The starting design is a 120-residue nanobody modelled against lipopolysaccharide core heptose(II)-phosphate phosphatase from Escherichia coli O45:K1. All structures and binding effects here are computed predictions, and none is an experimental finding.

Target: GLGTHAAWSSNGLPRIDNKTLARLAQQHPVVVLFRHAERCDRSTNQCLSDKTGITVKGTQDARELGNAFSADIPDFDLYSSNTVRTIQSATWFSAGKKLTVDKRFLQCGNEIYSAIKDLQRKAPDKNIVIFTHNHCLTYIAKDKRDATFKPDYLDGLVMHVEKGKVYLDGEFVNH

Starting design: DVQLVESGGGLVQAGGSLRLSCAASGFTFSKYKMYWGRQAPGKGREWVSGIKEDGSSAAYASSVKGRFTISRDNAKNTLYLQMNNLKPEDTALYYCAKEYETPNIYYLYWGQGTQVTVSS

Structure prediction before any mutation:
């Protein structure tokens, strides 16, 4: 609950739980970036499909995260970089809602901000969820907050766009 | 138009078995991975099982592994779920799904579902 939360995540970023995210979304559209679920090529868990994708455990974890997320943010556009593991993660996060594959979310660095701004400009009132990679989340945390962030599977960052600038609000902490 | 029509659900006592079918039409069935999902009352839809296009590999949620078997008959455009040793917690509306993909768009197309009710 609000009365017992820490102000900061374990990764040194402002902590944004489900209730806080819902309040932010009432004020402006939010952009939430997630790292893909557990990759199969580095796990002994059974693959969903093959080594290029995510594990069965990762599939179940993505579904659980998506259920919790959708309870507070039921309306969003969904994007993924063009890899099998990010596509599978986004697919099961949303239980198969429409997913747009966008190559720009494979590239880290300043290009990711341009992509975010472009998507928000084209749909200025829409919340956005993007499945991407650890290196991109690490870059954003360092660039925007001087934080050393090494995301686990399905860790997320909450961002928004205001007056043509991209802001990092904090790390999404699903309870 | 794509259609997925599930059948074979019903009321069964715990320990019993059911075989669900999903009749597919409106697409080249053999080119797509297929899935079963289920939704219990008051819960979100969950993934149950998936199978590759040619049937060569299958995967299962931990809660059903060893009890359920997914299969497909590409000549008959039909997906199956054999459910053995059923438990009350398997009670749910069961859906089949196919991936829909273009170069830039992905989603799952879900059928309307068939009800499975397991009495204790």
């Amino acid at each position: 609950g609000l009365g017992t939360h820490a102000a900061w995540s374990s990764n040194g970023l402002p902590r944004i739980d489900n209730k806080t995210l819902a309040r932010l979304a009432q004020q402006h559209p939010v952009v939430v970036l997630f790292r893909h679920a557990e990759r199969c090529d580095r796990s002994t868990n059974q693959c969903l499909s093959d080594k290029t994708g995510i594990t069965v455990k990762g599939t179940q974890d993505a579904r659980e995260l998506g259920n919790a997320f959708s309870a507070d943010i039921p309306d969003f556009d969904l994007y993924s970089s063009n890899t099998v593991r990010t596509i599978q993660s986004a697919t099961w996060f949303s239980a198969g809602k429409k997913l747009t594959v966008d190559k720009r979310f494979l590239q880290c660095g300043n290009e990711i901000y341009s992509a975010i701004k472009d998507l928000q400009r084209k749909a200025p009132d829409k919340n956005i969820v993007i499945f991407t990679h650890n290196h991109c989340l690490t870059y954003i945390a360092k660039d925007k907050r001087d934080a050393t962030f090494k995301p686990d599977y399905l860790d997320g960052l909450v961002m928004h766009v205001e007056k043509g600038k991209v802001y990092l609000d904090g790390e999404f902490v699903n309870h | 138009d794509v259609q997925l029509v599930e059948s074979g659900g019903g009321l069964v006592q715990a320990g019993g078995s059911l075989r669900l079918s999903c009749a597919a039409s409106g697409f080249t069935f053999s080119k797509y991975k297929m899935y079963w999902g289920r939704q219990a009352p008051g819960k979100g839809r969950e993934w149950v099982s998936g199978i590759k296009e040619d049937g060569s590999s299958a995967a299962y949620a931990s809660s059903v592994k060893g009890r359920f078997t997914i299969s497909r008959d590409n000549a008959k455009n039909t997906l199956y779920l054999q459910m053995n040793n059923l438990k009350p917690e398997d009670t749910a509306l069961y859906y089949c799904a196919k991936e829909y993909e273009t170069p830039n768009i992905y989603y799952l197309y879900w059928g309307q579902g068939t009800q499975v009710t397991v009495s204790s």

Numbering is sequential along each chain and follows no antibody scheme. The binder's CDR3 lies along a target strand and its adjoining loop, where N104, Y106 and L108 pair backbone to backbone with target V101, L99 and G96, respectively. Binder I105 rests on target K98 and T100, Y106 on target I87, L99 and V101, and L108 on target T91, W92 and G96. Binder Y35, W47 and W110 also gather around target W92, and W47 extends to target L48, V56 and T59. Hydrogen bonds join binder R45, A58 and W110 to target R63, Q46 and A95, respectively.

The first mutant combines S57G, A58P, T102P and Y106W, and it is predicted to impair binding severely. In the starting binder, S57 and T102 have no steady partner, A58 bonds to target Q46 through its backbone, and Y106 sits against the target strand. The mutant has no reliable placement on the target. A larger ring at 106 could crowd the strand, but the loss cannot be assigned to any one mutation.

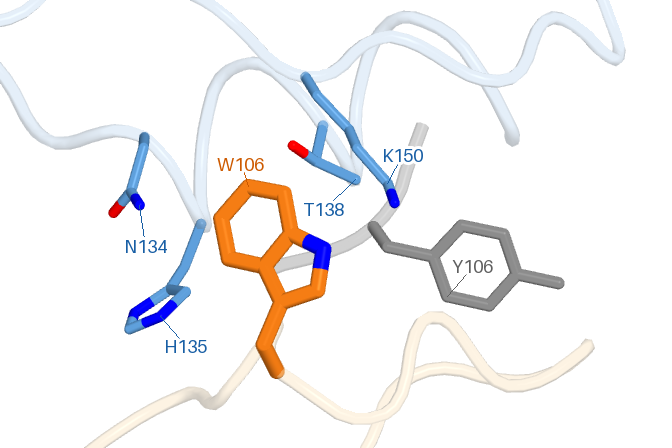
Y106W with the earlier binder superposed, showing the old side chain in gray, the new one in orange and target N134, H135, T138 and K150 in blue. Here and below, any dashes link polar atoms that lie close in one sampled model; only those that persist from model to model count as bonds in the text.

S57G alone on the target: probable impairment, and a large one. This CDR2 serine makes no lasting contact, yet with glycine the binder's position becomes uncertain. The contacts do not explain this, although added loop flexibility is a possibility. The starting sequence remains the working design.

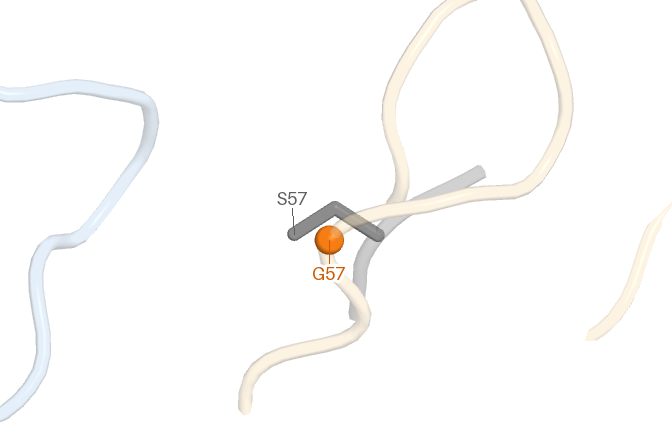
S57G in CDR2, with no target residue near enough to draw.

If the binder undergoes A58Q, its complex is expected to form about as readily. The hydrogen bond to target Q46 uses the binder's backbone, so glutamine keeps it. Elsewhere, binder R45 gains a hydrogen bond to target N67, and binder K52 meets target S49 and bonds to its backbone. These additions bring no clear predicted benefit, and A58 stays.

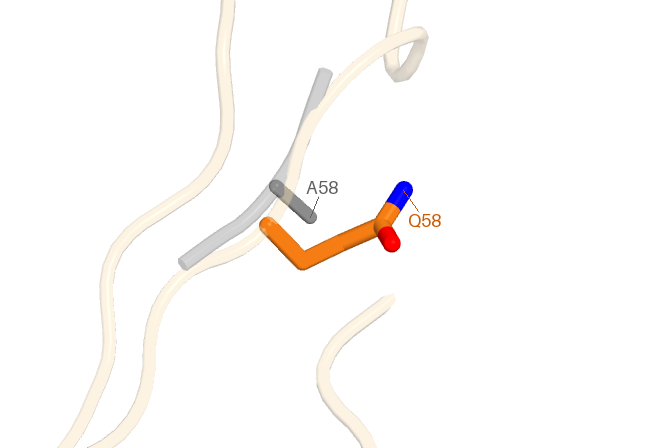
The old and new side chains of A58Q.

The predicted outcome of P103G is a gain in binding. The CDR3 proline only grazes target V101, and glycine has no steady contact at all. The difference appears next door, where binder N104 now presses against V101 and adds a hydrogen bond to its backbone. Removing the proline ring plausibly lets the loop settle against the strand. P103G enters the working design.

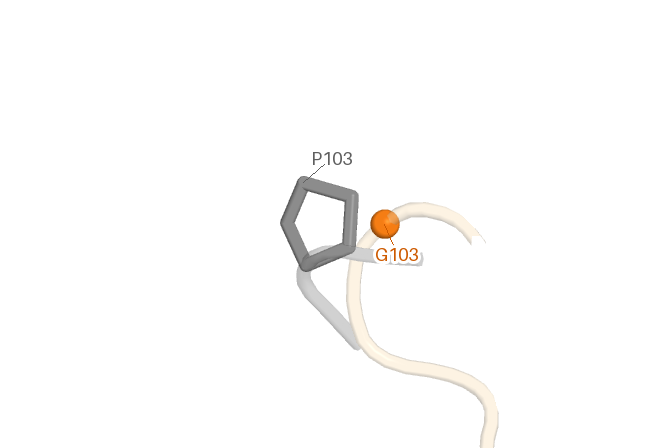
P103G in the binder's CDR3.

Relative to the working design, Y106Q makes the modelled interaction much weaker. Tyrosine lays a broad ring on target I87, L99 and V101, whereas the glutamine mutant finds no convincing fit. Glutamine could in principle make the same backbone bond to target L99, so the likely problem is a flexible, polar side chain facing a hydrophobic patch.

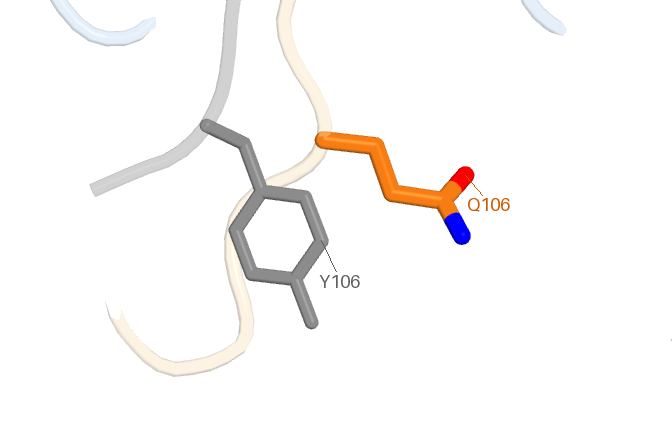
Y106Q, with the earlier binder superposed on the mutant.

Y106I is worth a look, because it keeps this position hydrophobic and is still predicted to impair binding sharply. The tyrosine's packing and strand pairing give way to no dependable arrangement. Hydrophobicity alone therefore seems insufficient: short, branched isoleucine probably lacks the reach and flat face needed to cover target I87, L99 and V101. Y106 is retained.

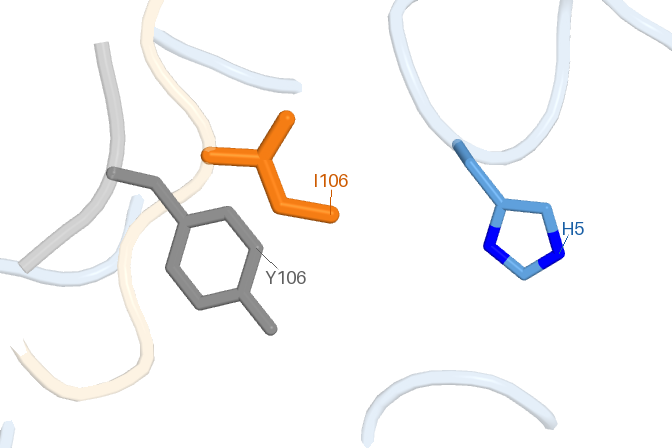
Y106I with the earlier binder superposed and target H5 drawn.

A59S on the target: probably a major impairment. Binder A59 only brushes target Q46 and V56, but the serine mutant cannot be placed with confidence. A hydroxyl may be awkward beside the nonpolar valine, though such light contacts hardly account for so large an effect. Alanine stays.

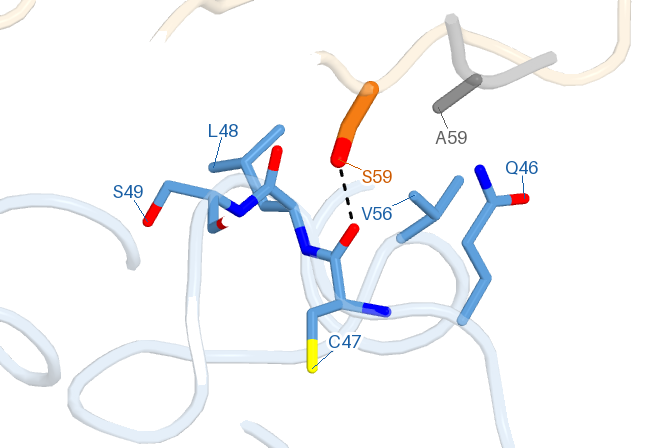
A59S beside target Q46, C47, L48, S49 and V56.

If the binder undergoes A58P, its complex is predicted to form more readily. The backbone bond to target Q46 is present before and after, which is chemically reasonable because proline lacks an amide hydrogen but can still accept through its carbonyl. Since alanine, glutamine and proline all keep this bond, the advantage may come from proline restraining CDR2 in a suitable shape. The working design now carries A58P and P103G.

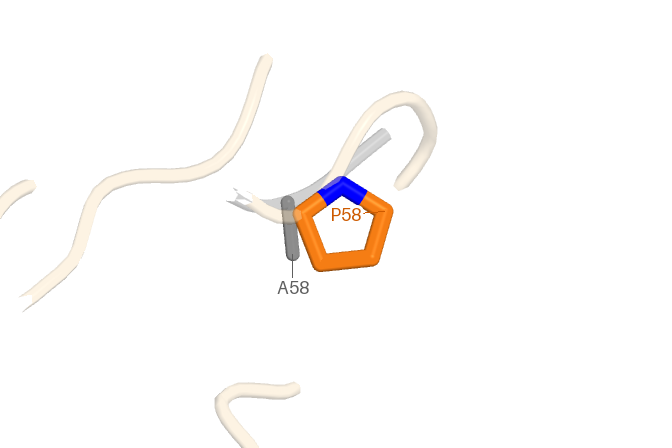
A58P in the binder's CDR2.

The computed outcome of S57G in this background is no real change in binding. Serine and glycine both skim target Q46, while binder K33 loses its packing against target S49. Compare the heavy predicted cost of the same mutation in the starting design: A58P, P103G or both apparently make it tolerable. The working design keeps S57.

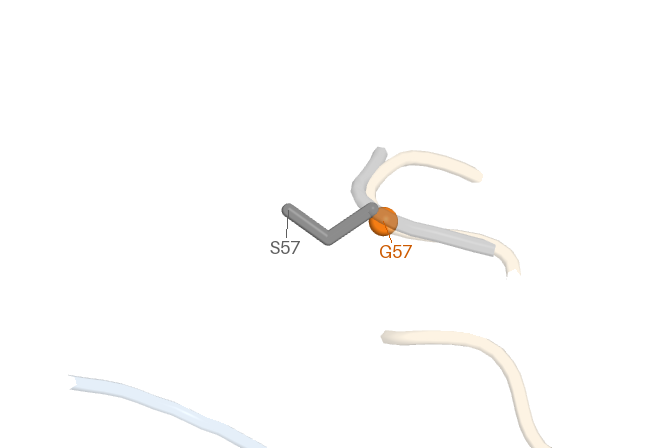
S57G, with no target residue within drawing distance.

Relative to the working design, the combination of K33G, K52H, N104L and L108T makes the predicted interaction far weaker. Beforehand, both binder lysines lean on target S49, with K52 also bonding to its backbone. Binder N104 holds target V101, and L108 covers target T91, W92 and G96. Afterwards there is no trustworthy complex to inspect. Several parts of the interface change together, so their shares of the loss are unknown, and all four mutations are dropped.

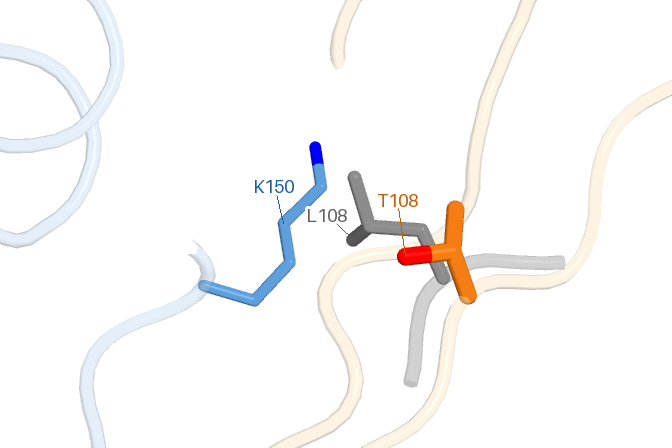
L108T with the earlier binder superposed and target K150 drawn.

The mutant carrying Y35W, N104I, Y106V and Y107G is predicted to impair binding greatly, and it has no well-defined position. Binder Y35 normally meets target W92, N104 bonds to target V101, Y106 covers target I87 and L99, and Y107 lightly touches target G96, K97 and K98. Valine at 106 resembles the isoleucine already seen, which makes it a suspect. Extra bulk at 35, the missing amide at 104 or a looser backbone at 107 could also contribute. None is kept.

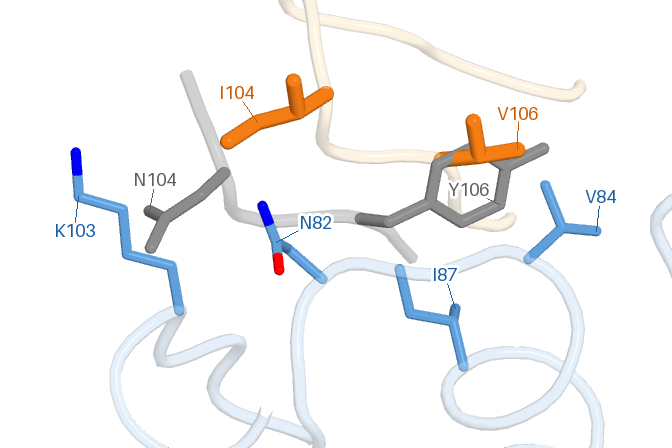
Y106V and N104I with the earlier binder superposed, alongside target N82, V84, I87 and K103.

L108N on the target: probable impairment, by a wide margin. Leucine nestles against target T91, W92 and G96 while its backbone pairs with G96, and with asparagine no credible binding mode emerges. The two side chains are similar in shape, so polarity is the likely cause. An amide is costly to strip of water and poorly replaces a hydrocarbon beside tryptophan. L108 remains.

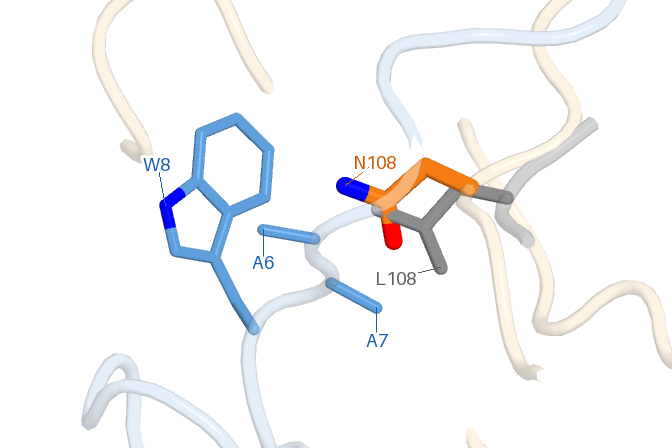
L108N with the earlier binder superposed, alongside target A6, A7 and W8.

If the binder undergoes E99Y, Y100W, G103T and N104T, its complex is expected to form far less readily. Of the original residues, only N104 engages the target steadily, through packing and hydrogen bonds at V101. The mutant's placement is unresolved. Adjacent branched threonines may undo both the freedom of G103 and the side-chain bond of N104, although the new aromatics cannot be excluded. The working design is unchanged.

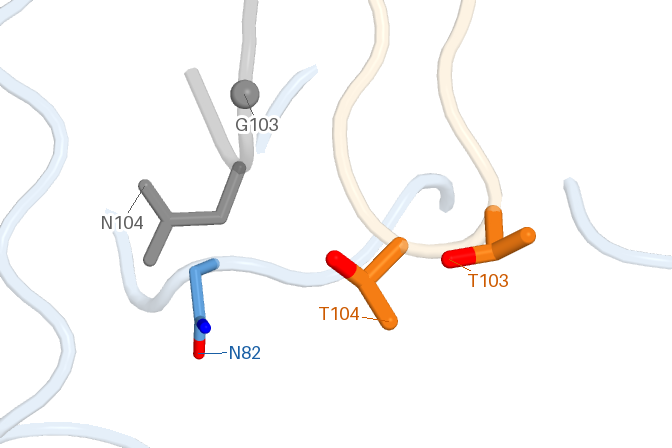
N104T and G103T with the earlier binder superposed and target N82 drawn.

The predicted outcome of I105D is a large loss of binding. Isoleucine lies across target K98 and T100, and the aspartate mutant has no assured fit. A nearby lysine might suggest a salt bridge, but lysine also offers a long hydrocarbon stem, and threonine a methyl group. This face of the strand seems to suit nonpolar packing better than a short, charged group, and I105 stays.

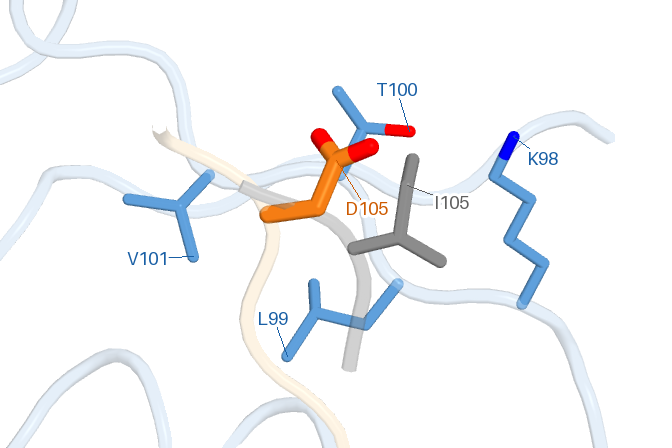
I105D beside target K98, L99, T100 and V101.

Relative to the working design, the combination of Y32S, S57G, E99L and T102D makes the modelled interaction stronger. Binder positions 32 and 102 lack steady contacts before and after, and position 57 still just reaches target Q46. The new leucine at binder position 99 grazes target T91, where glutamate had no lasting partner. Removing a charge near the hydrophobic patch may help, but the contacts explain little and no mutation can take sole credit. All four join the working design.

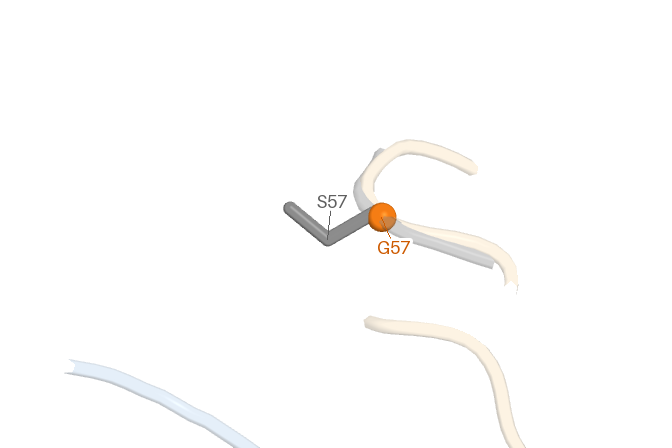
A close view of S57G in CDR2.

Y107H is worth a look, because it is predicted to impair binding slightly. Both rings make only glancing contact with target G96, K97 and K98. The visible shift is at target Q60, which gains a hydrogen bond from binder S62 but loses packing from binder W47 and A61. That exchange may be mildly unfavorable, and tyrosine is kept.

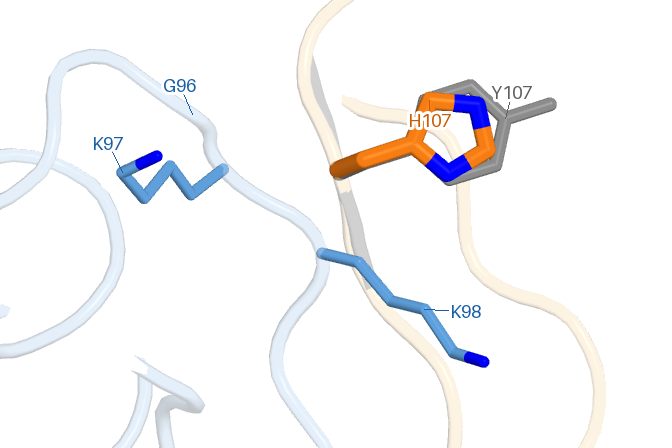
Y107H beside target G96, K97 and K98.

The best design overall carries Y32S, S57G, A58P, E99L, T102D and P103G. It is predicted to bind far better than the starting design, and its interface is modelled with confidence.

Final design: DVQLVESGGGLVQAGGSLRLSCAASGFTFSKSKMYWGRQAPGKGREWVSGIKEDGSGPAYASSVKGRFTISRDNAKNTLYLQMNNLKPEDTALYYCAKLYEDGNIYYLYWGQGTQVTVSS

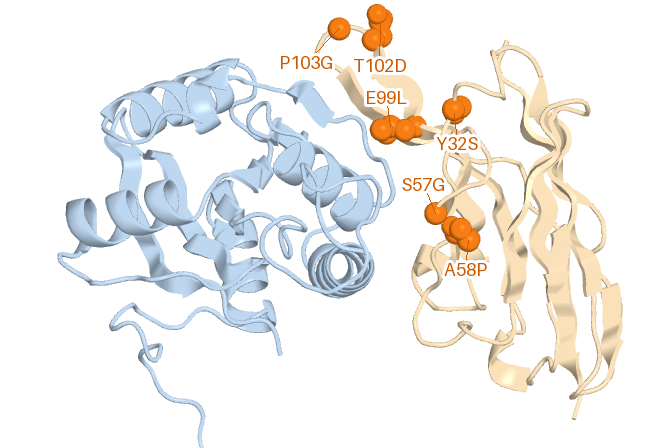
The whole final complex, with the target in pale blue, the binder in pale orange and the side chains that differ from the start as orange spheres.

For this target, the predictions favor a CDR3 that pairs its backbone with target G96, L99 and V101 and covers the nonpolar surface around them. That means tyrosine at binder position 106 and aliphatic side chains at 105 and 108, with N104 bonding to the strand. Binder Y35, W47 and W110 complete an aromatic surround for target W92, although their individual contributions are untested. Binder K33 and K52 meet target S49, while R45, A61 and S62 engage the helix bearing target Q60, R63 and N67.

The predictions also favor glycine at binder position 103 and proline at 58, apparently for freedom in one loop and restraint in the other. They disfavor glutamine or isoleucine at 106, aspartate at 105, asparagine at 108, serine at 59 and, mildly, histidine at 107. Glycine at 57 is tolerated here only in designs that carry both P58 and G103.